Nanobody swaps against a cupin type-2 domain protein

The target is a cupin type-2 domain-containing protein from Burkholderiaceae.

Target sequence: MLIQWDDLPQGSAPRPGMSRKTVCGEQMSAMWVETSPATVFDGRLHHHPHEQMLLVIDGTVSVQIEDDVVHAEPGQLVYFRPMSRHAVVGVGPQGARYYELSAPARIDQLPGWVAGSALRY

Starting nanobody, numbered sequentially along the chain: QVQLQESGGGLVQAGGSLRLSCAASGRTFRIIAMGWFRQAPGKEREFVATILRYTGISYYTDSVKGRFTISRDNAKNTVYLQMNSLKPDDTAVYYCAALAIFDYETGSFSQKFYWGQGTQVTVSS

Predicted starting complex, target first:
Amino acid sequence: MLIQWDDLPQGSAPRPGMSRKTVCGEQMSAMWVETSPATVFDGRLHHHPHEQMLLVIDGTVSVQIEDDVVHAEPGQLVYFRPMSRHAVVGVGPQGARYYELSAPARIDQLPGWVAGSALRY
Amino acid sequence: QVQLQESGGGLVQAGGSLRLSCAASGRTFRIIAMGWFRQAPGKEREFVATILRYTGISYYTDSVKGRFTISRDNAKNTVYLQMNSLKPDDTAVYYCAALAIFDYETGSFSQKFYWGQGTQVTVSS
Repeated sequence: MLIQWDDLPQGSAPRPGMSRKTVCGEQMSAMWVETSPATVFDGRLHHHPHEQMLLVIDGTVSVQIEDDVVHAEPGQLVYFRPMSRHAVVGVGPQGARYYELSAPARIDQLPGWVAGSALRY
Repeated sequence: QVQLQESGGGLVQAGGSLRLSCAASGRTFRIIAMGWFRQAPGKEREFVATILRYTGISYYTDSVKGRFTISRDNAKNTVYLQMNSLKPDDTAVYYCAALAIFDYETGSFSQKFYWGQGTQVTVSS
């Protein structure tokens, strides 16, 4: 089944200039993120039991993993072990578009789910 | 369409236990998570516990951690909430919830939450 992101409702948008949409399957989920260069990140590291990957489509994404910061370019993939402390800490001067893939599924990212966040700080 | 049928509510003394059950029915859905929410008089509905269908991973609100246990029977599309060491502050209407994906009748992708009618839990001091 082909998923059209334009047909899906917006998820939570915790920061100005950010757009997020999530699709949950039976065992994994994908989140599509678009940011403007004006989006400000608070830098708060979080962790969760989900294994996660971040794939950059456009722009650059700066990610902190534990004590390291990496700068991901289009086509590059960032891997997060379960329970690793991490955060997106910035995007490049043109903003960014990227996926976050998670297993198991991040049902807490769906709009209308009032269970709170699976993120821990 | 998903229908949720709750049972097991009632009146109990503080320190007592109750077990809530919720069965999901309907044939045009894929349930990926089930859970429990509660609403006390004059308060907003709050999350209590959720369990993922495939992994069995569960999440709890802090105030029930260690006292409540969520479990599932996937063959029956049923979720349970074992509530131990009940306190008067646990008094609320408890709602079953299910997250369903895909509408198999239309072949369209959807992500919808379904809610039960609620069951009253009253904990006396």

Every structure and binding effect here is a computed prediction, not a measurement.

1. The S108->V variant showed essentially unchanged predicted binding. Both serine and valine only grazed the target's M1 from this CDR3 position, so the extra hydrophobic surface apparently had little to rest against. The starting design remained the current lead.

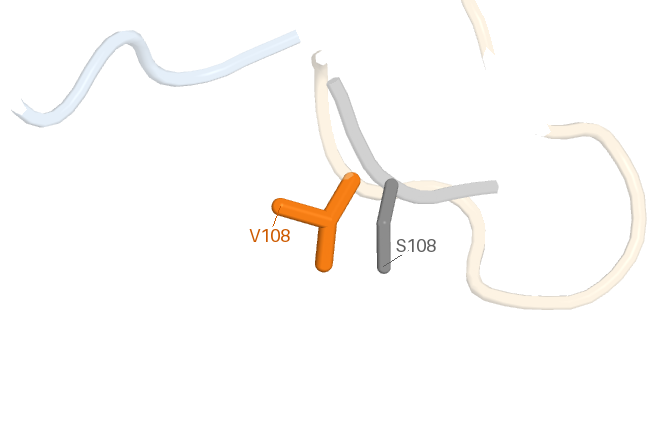
S108->V, with the old binder laid onto the new pose and no target residue near enough to draw; close-ups show old side chains in gray, new ones in orange and target residues in blue. In every panel, a dashed line is a polar contact in that particular model; the discussion ignores those that don't recur across predictions.

2. In simulations, the L52->K + T55->I + F109->M variant was predicted to bind less favorably than the current lead. In CDR2, L52 had rested on the target's I107 and T55 on its P104, while F109 in CDR3 had covered the target's M1, I3 and V23. The variant could not be placed reliably, leaving its contacts unknown. Putting a charge beside isoleucine or removing an aromatic ring from a hydrophobic patch could each have hurt. None was kept.

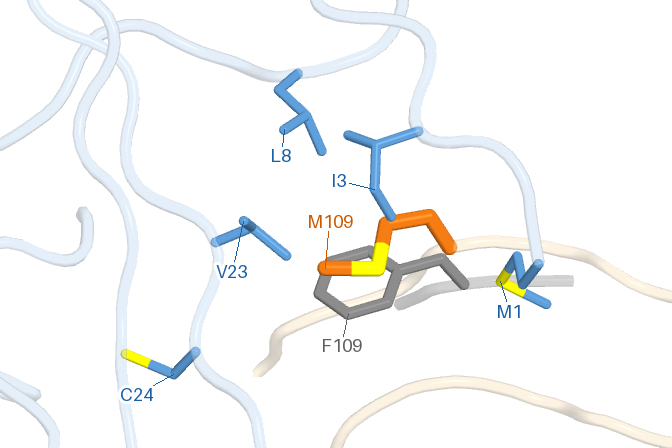
F109->M with target residues M1, I3, L8, V23 and C24.

3. The predicted effect of L99->R + I101->R + G107->A on binding was negative. All three sat in CDR3: L99 had lain against the target's I107 and W113, I101 had met its G25, and G107 had brushed its M1. No trustworthy pose emerged. Two long, charged arginines may have been hard to accommodate at these nonpolar contacts, though that was only an inference. The swaps were dropped.

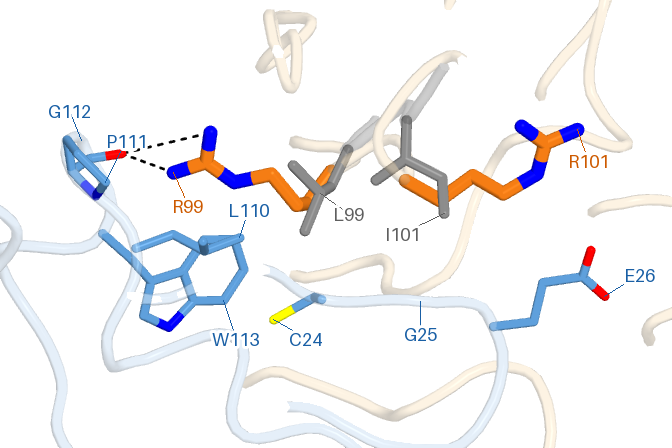
L99->R and I101->R with target residues C24 to E26 and L110 to W113.

4. Built into the current lead, L99->F + F102->Y + G107->D loosened modelled binding and was discarded. Besides changing L99 and G107, it added a hydroxyl to the CDR3 ring that had leaned on the target's M1. The binding geometry was again uncertain. Phenylalanine might have crowded the leucine's spot by the target's I107 and W113, or the polar additions might have suited methionine poorly.

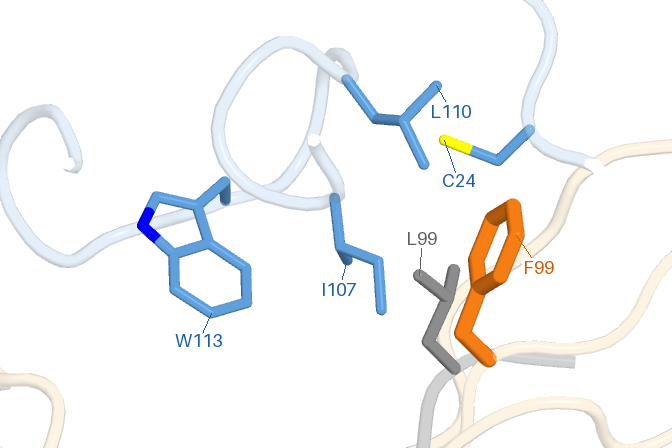
L99->F with target residues C24, I107, L110 and W113.

5. For predicted binding, I32->F was detrimental. The CDR1 isoleucine had fitted against the target's C24 and E26, and with phenylalanine there the complex had no dependable arrangement. This lone swap suggested that the site had too little room for a rigid ring. I32 stayed.

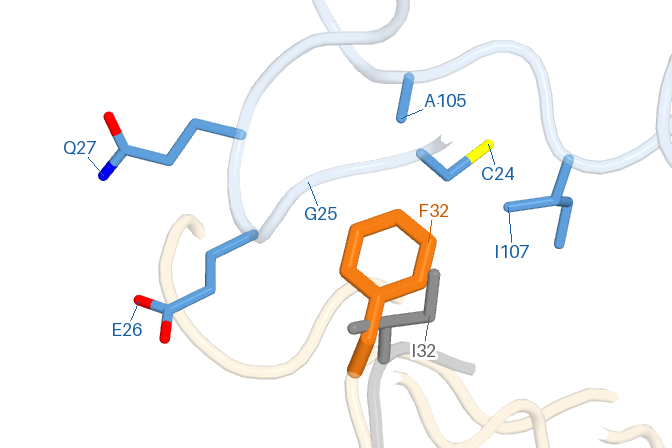
I32->F with target residues C24 to Q27, A105 and I107.

6. The Y59->N + F102->V + G107->S variant showed poorer computed binding. It removed two of the binder's rings: Y59 in CDR2, which had touched the target's A118, and F102, which had touched its M1. Smaller side chains probably covered less surface, but the pose was too doubtful to confirm that or to judge the serine. The current lead stood.

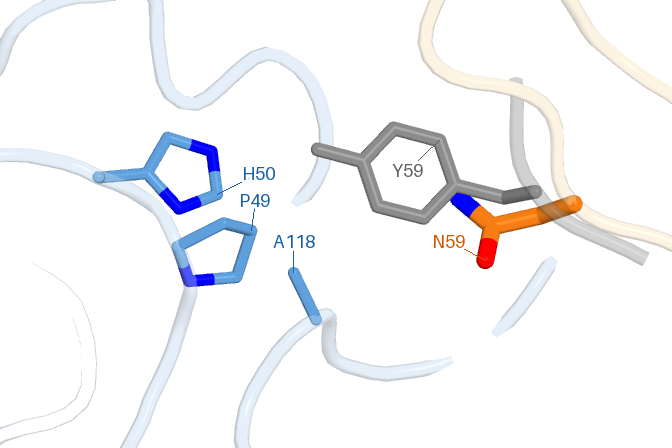
Y59->N with target residues P49, H50 and A118.

7. In complex with the target, the F109->Y variant was predicted to bind more favorably than the current lead. Tyrosine kept the ring's contacts with the target's M1, I3 and V23 and added a hydrogen bond to the backbone of C24, in a target strand. The likely benefit was a hydroxyl finding a partner at no cost to hydrophobic packing. This variant became the current lead.

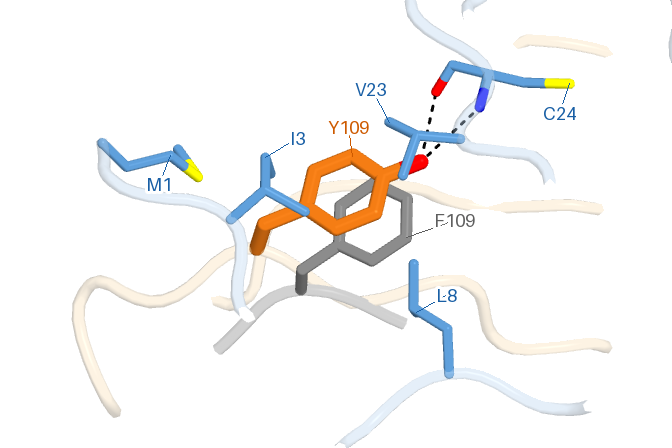
F109->Y with target residues M1, I3, L8, V23 and C24.

8. The computed effect of Y54->K + I57->F + I101->T on binding was positive. In CDR2, Y54 had lain against the target's E26, whereas lysine reached both E26 and Q27 and brought a positive charge to an acidic loop. I57 had met only the target's P104, but phenylalanine also spanned P49 and H50, a good setting for a flat ring. T101 gave up the isoleucine's contact with the target's G25 and just skimmed C24. The binder's I32 and L52 also picked up the target's C24 and A105, respectively. The credit could not be divided, and all three swaps were carried forward.

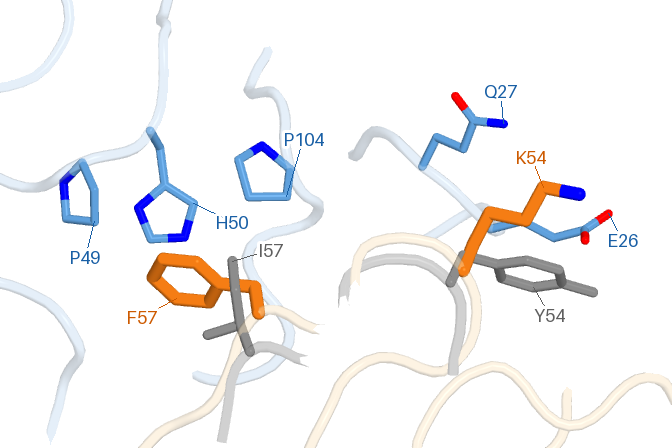
Y54->K and I57->F with target residues E26, Q27, P49, H50 and P104.

9. Introduced into the current lead, F113->K tightened predicted binding. The CDR3 phenylalanine had lain along the target's P111, G112 and W113 loop. Lysine still packed against W113 and also hydrogen-bonded to the backbone of P111 and G112, plausibly because it paired a greasy stem with an amine suited to exposed carbonyls. Elsewhere, the binder's Y59 gained the target's D108 and V114, while R30 lost its salt bridge to the target's E26 and L99 lost the target's I107. K113 joined the current lead.

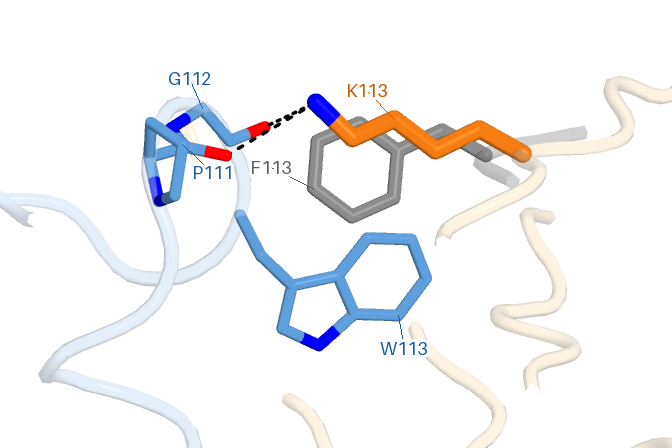
F113->K with target residues P111, G112 and W113.

10. For modelled binding, T55->S was neutral. Threonine had sat against the target's Q27 and P104, which the smaller serine hardly reached, and the binder's Q111 slipped off the target's L110. Those contacts evidently mattered little. The current lead kept T55.

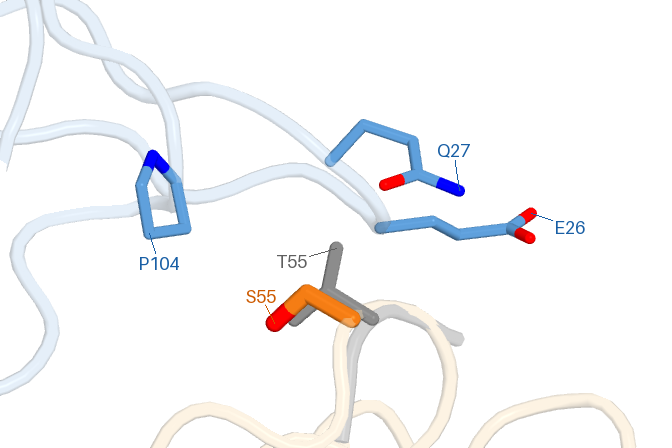
T55->S with target residues E26, Q27 and P104.

11. The F102->N variant showed weaker predicted binding. Phenylalanine had covered the target's M1, C24 and G25, while asparagine held no lasting contact. The binder's Y109 picked up the target's M1, but that apparently could not make up for losing a broad nonpolar face. F102 was retained.

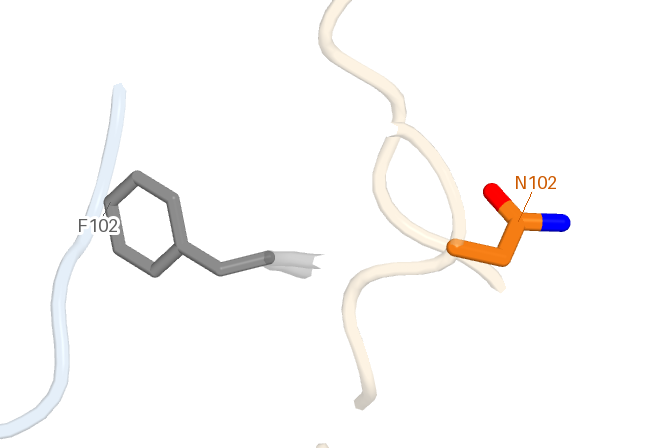
F102->N, with the old binder laid onto the new pose and no target residue near enough to draw.

12. In simulations, the T55->S + G107->N + Q111->I variant was predicted to bind more favorably than the current lead. In CDR3, N107 settled against the target's M1, which glycine had only brushed. Q111 had hydrogen-bonded to the backbone of the target's T22 and touched L110; isoleucine traded both for a nonpolar contact with P9. S55 stayed marginal by the target's P104. The binder's L99 regained the target's I107, and Y59 lost a hydrogen bond to the backbone of the target's A105. Since T55->S alone had been neutral, the gain probably came from one or both CDR3 swaps. All three entered the current lead.

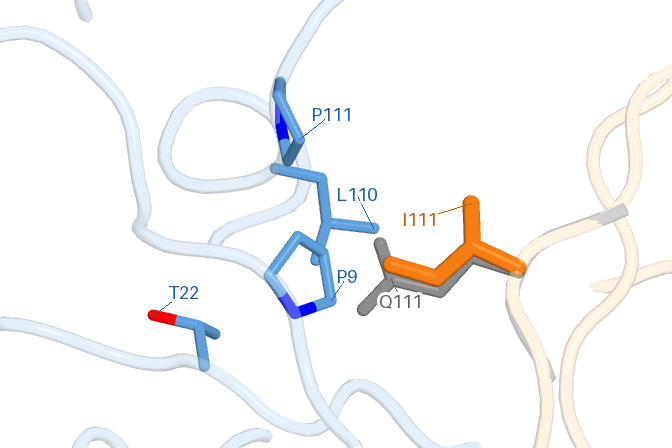
Q111->I with target residues P9, T22, L110 and P111.

13. The predicted effect of L99->G + F102->I + K113->R on binding was strongly negative. Glycine lost the leucine's hold on the target's I107 and scarcely reached W113. I102 kept the target's M1 but not G25, while R113 preserved the bond to the target's G112 backbone and the contact with W113. The binder's T50 also lost its hydrogen bond to that tryptophan, and its K65 came near the target's like-charged R120. Lost hydrophobic packing looked the likeliest cause, though no swap was isolated. The set was rejected.

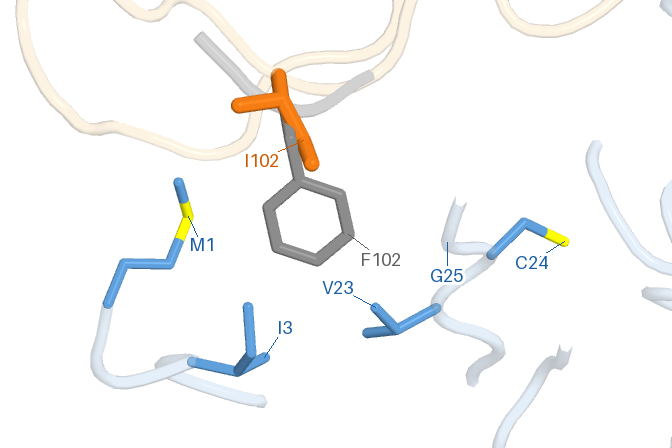
F102->I with target residues M1, I3, V23, C24 and G25.

14. Placed in the current lead, I32->V + L52->D + Y59->G greatly loosened computed binding. Y59 had hydrogen-bonded to the target's H50 and D108 and packed against I107, D108, V114 and A118; glycine maintained none of this. D52 lost the target's A105 and put a charge against its hydrophobic I107. V32 shifted from the target's C24 and E26 to I107, and the binder's K54 lost its salt bridge with E26. Removing the tyrosine was a plausible major cost, but the others could have contributed. None was adopted.

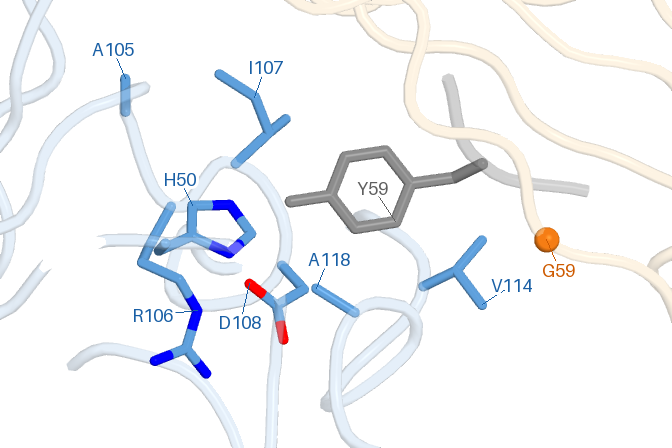
Y59->G with target residues H50, A105 to D108, V114 and A118.

15. For predicted binding, A98->V was detrimental. Either side chain at this CDR3 position only grazed the target's W113, so direct contacts did not explain the result. The branched valine may have nudged the loop: the binder's T50 and Y59 lost hydrogen bonds to the target's W113 and D108, respectively, although R30 recovered its salt bridge to E26. A98 stayed.

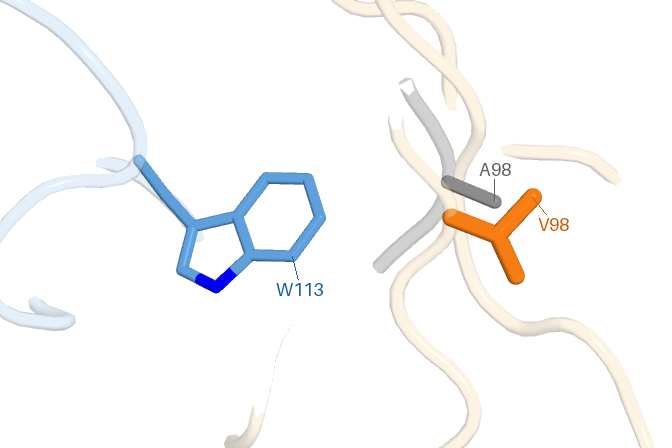
A98->V with target residue W113.

The best design overall came from trial 12, with a confidently modelled interface and far better predicted binding than the start. It carried Y54->K + T55->S + I57->F + I101->T + G107->N + F109->Y + Q111->I + F113->K.

Final sequence: QVQLQESGGGLVQAGGSLRLSCAASGRTFRIIAMGWFRQAPGKEREFVATILRKSGFSYYTDSVKGRFTISRDNAKNTVYLQMNSLKPDDTAVYYCAALATFDYETNSYSIKKYWGQGTQVTVSS

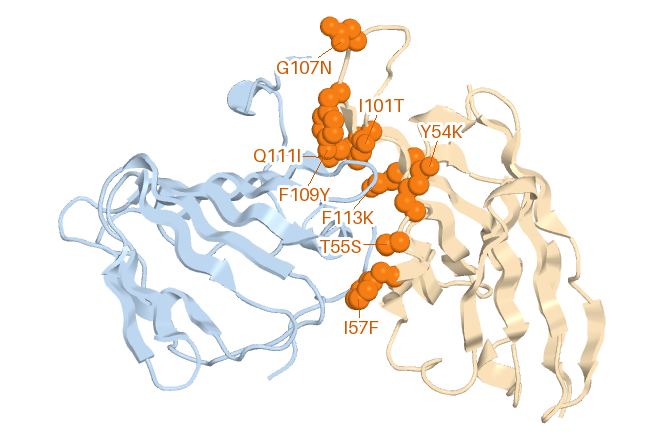
The final complex, with the target in pale blue, the binder in pale orange and side chains that differ from the start as orange spheres.

The predictions favored nonpolar coverage of this target, reinforced by well-placed hydrogen bonds. The target's W113 was surrounded by the binder's F37, T50, A97, L99 and K113, with lysine preferred over phenylalanine for reaching the neighboring backbone. The target's N-terminal patch and strand around V23 and C24 suited rings at binder positions 102 and 109, especially tyrosine at 109.

Elsewhere, the favored design kept medium aliphatic side chains at binder positions 32, 52 and 99, and Y59 bridging the target's H50 and D108. K54 by the target's E26, F57 by its P49 and H50, N107 by its M1 and I111 by its P9 were supported only in combination. Binder positions 55 and 108 tolerated the small changes tried.

The predictions disfavored more bulk at binder positions 32 and 98 and a small polar residue at 102. Less certainly, since those swaps came in groups, they argued against charges at 52 or 99 and against shrinking L99 or Y59.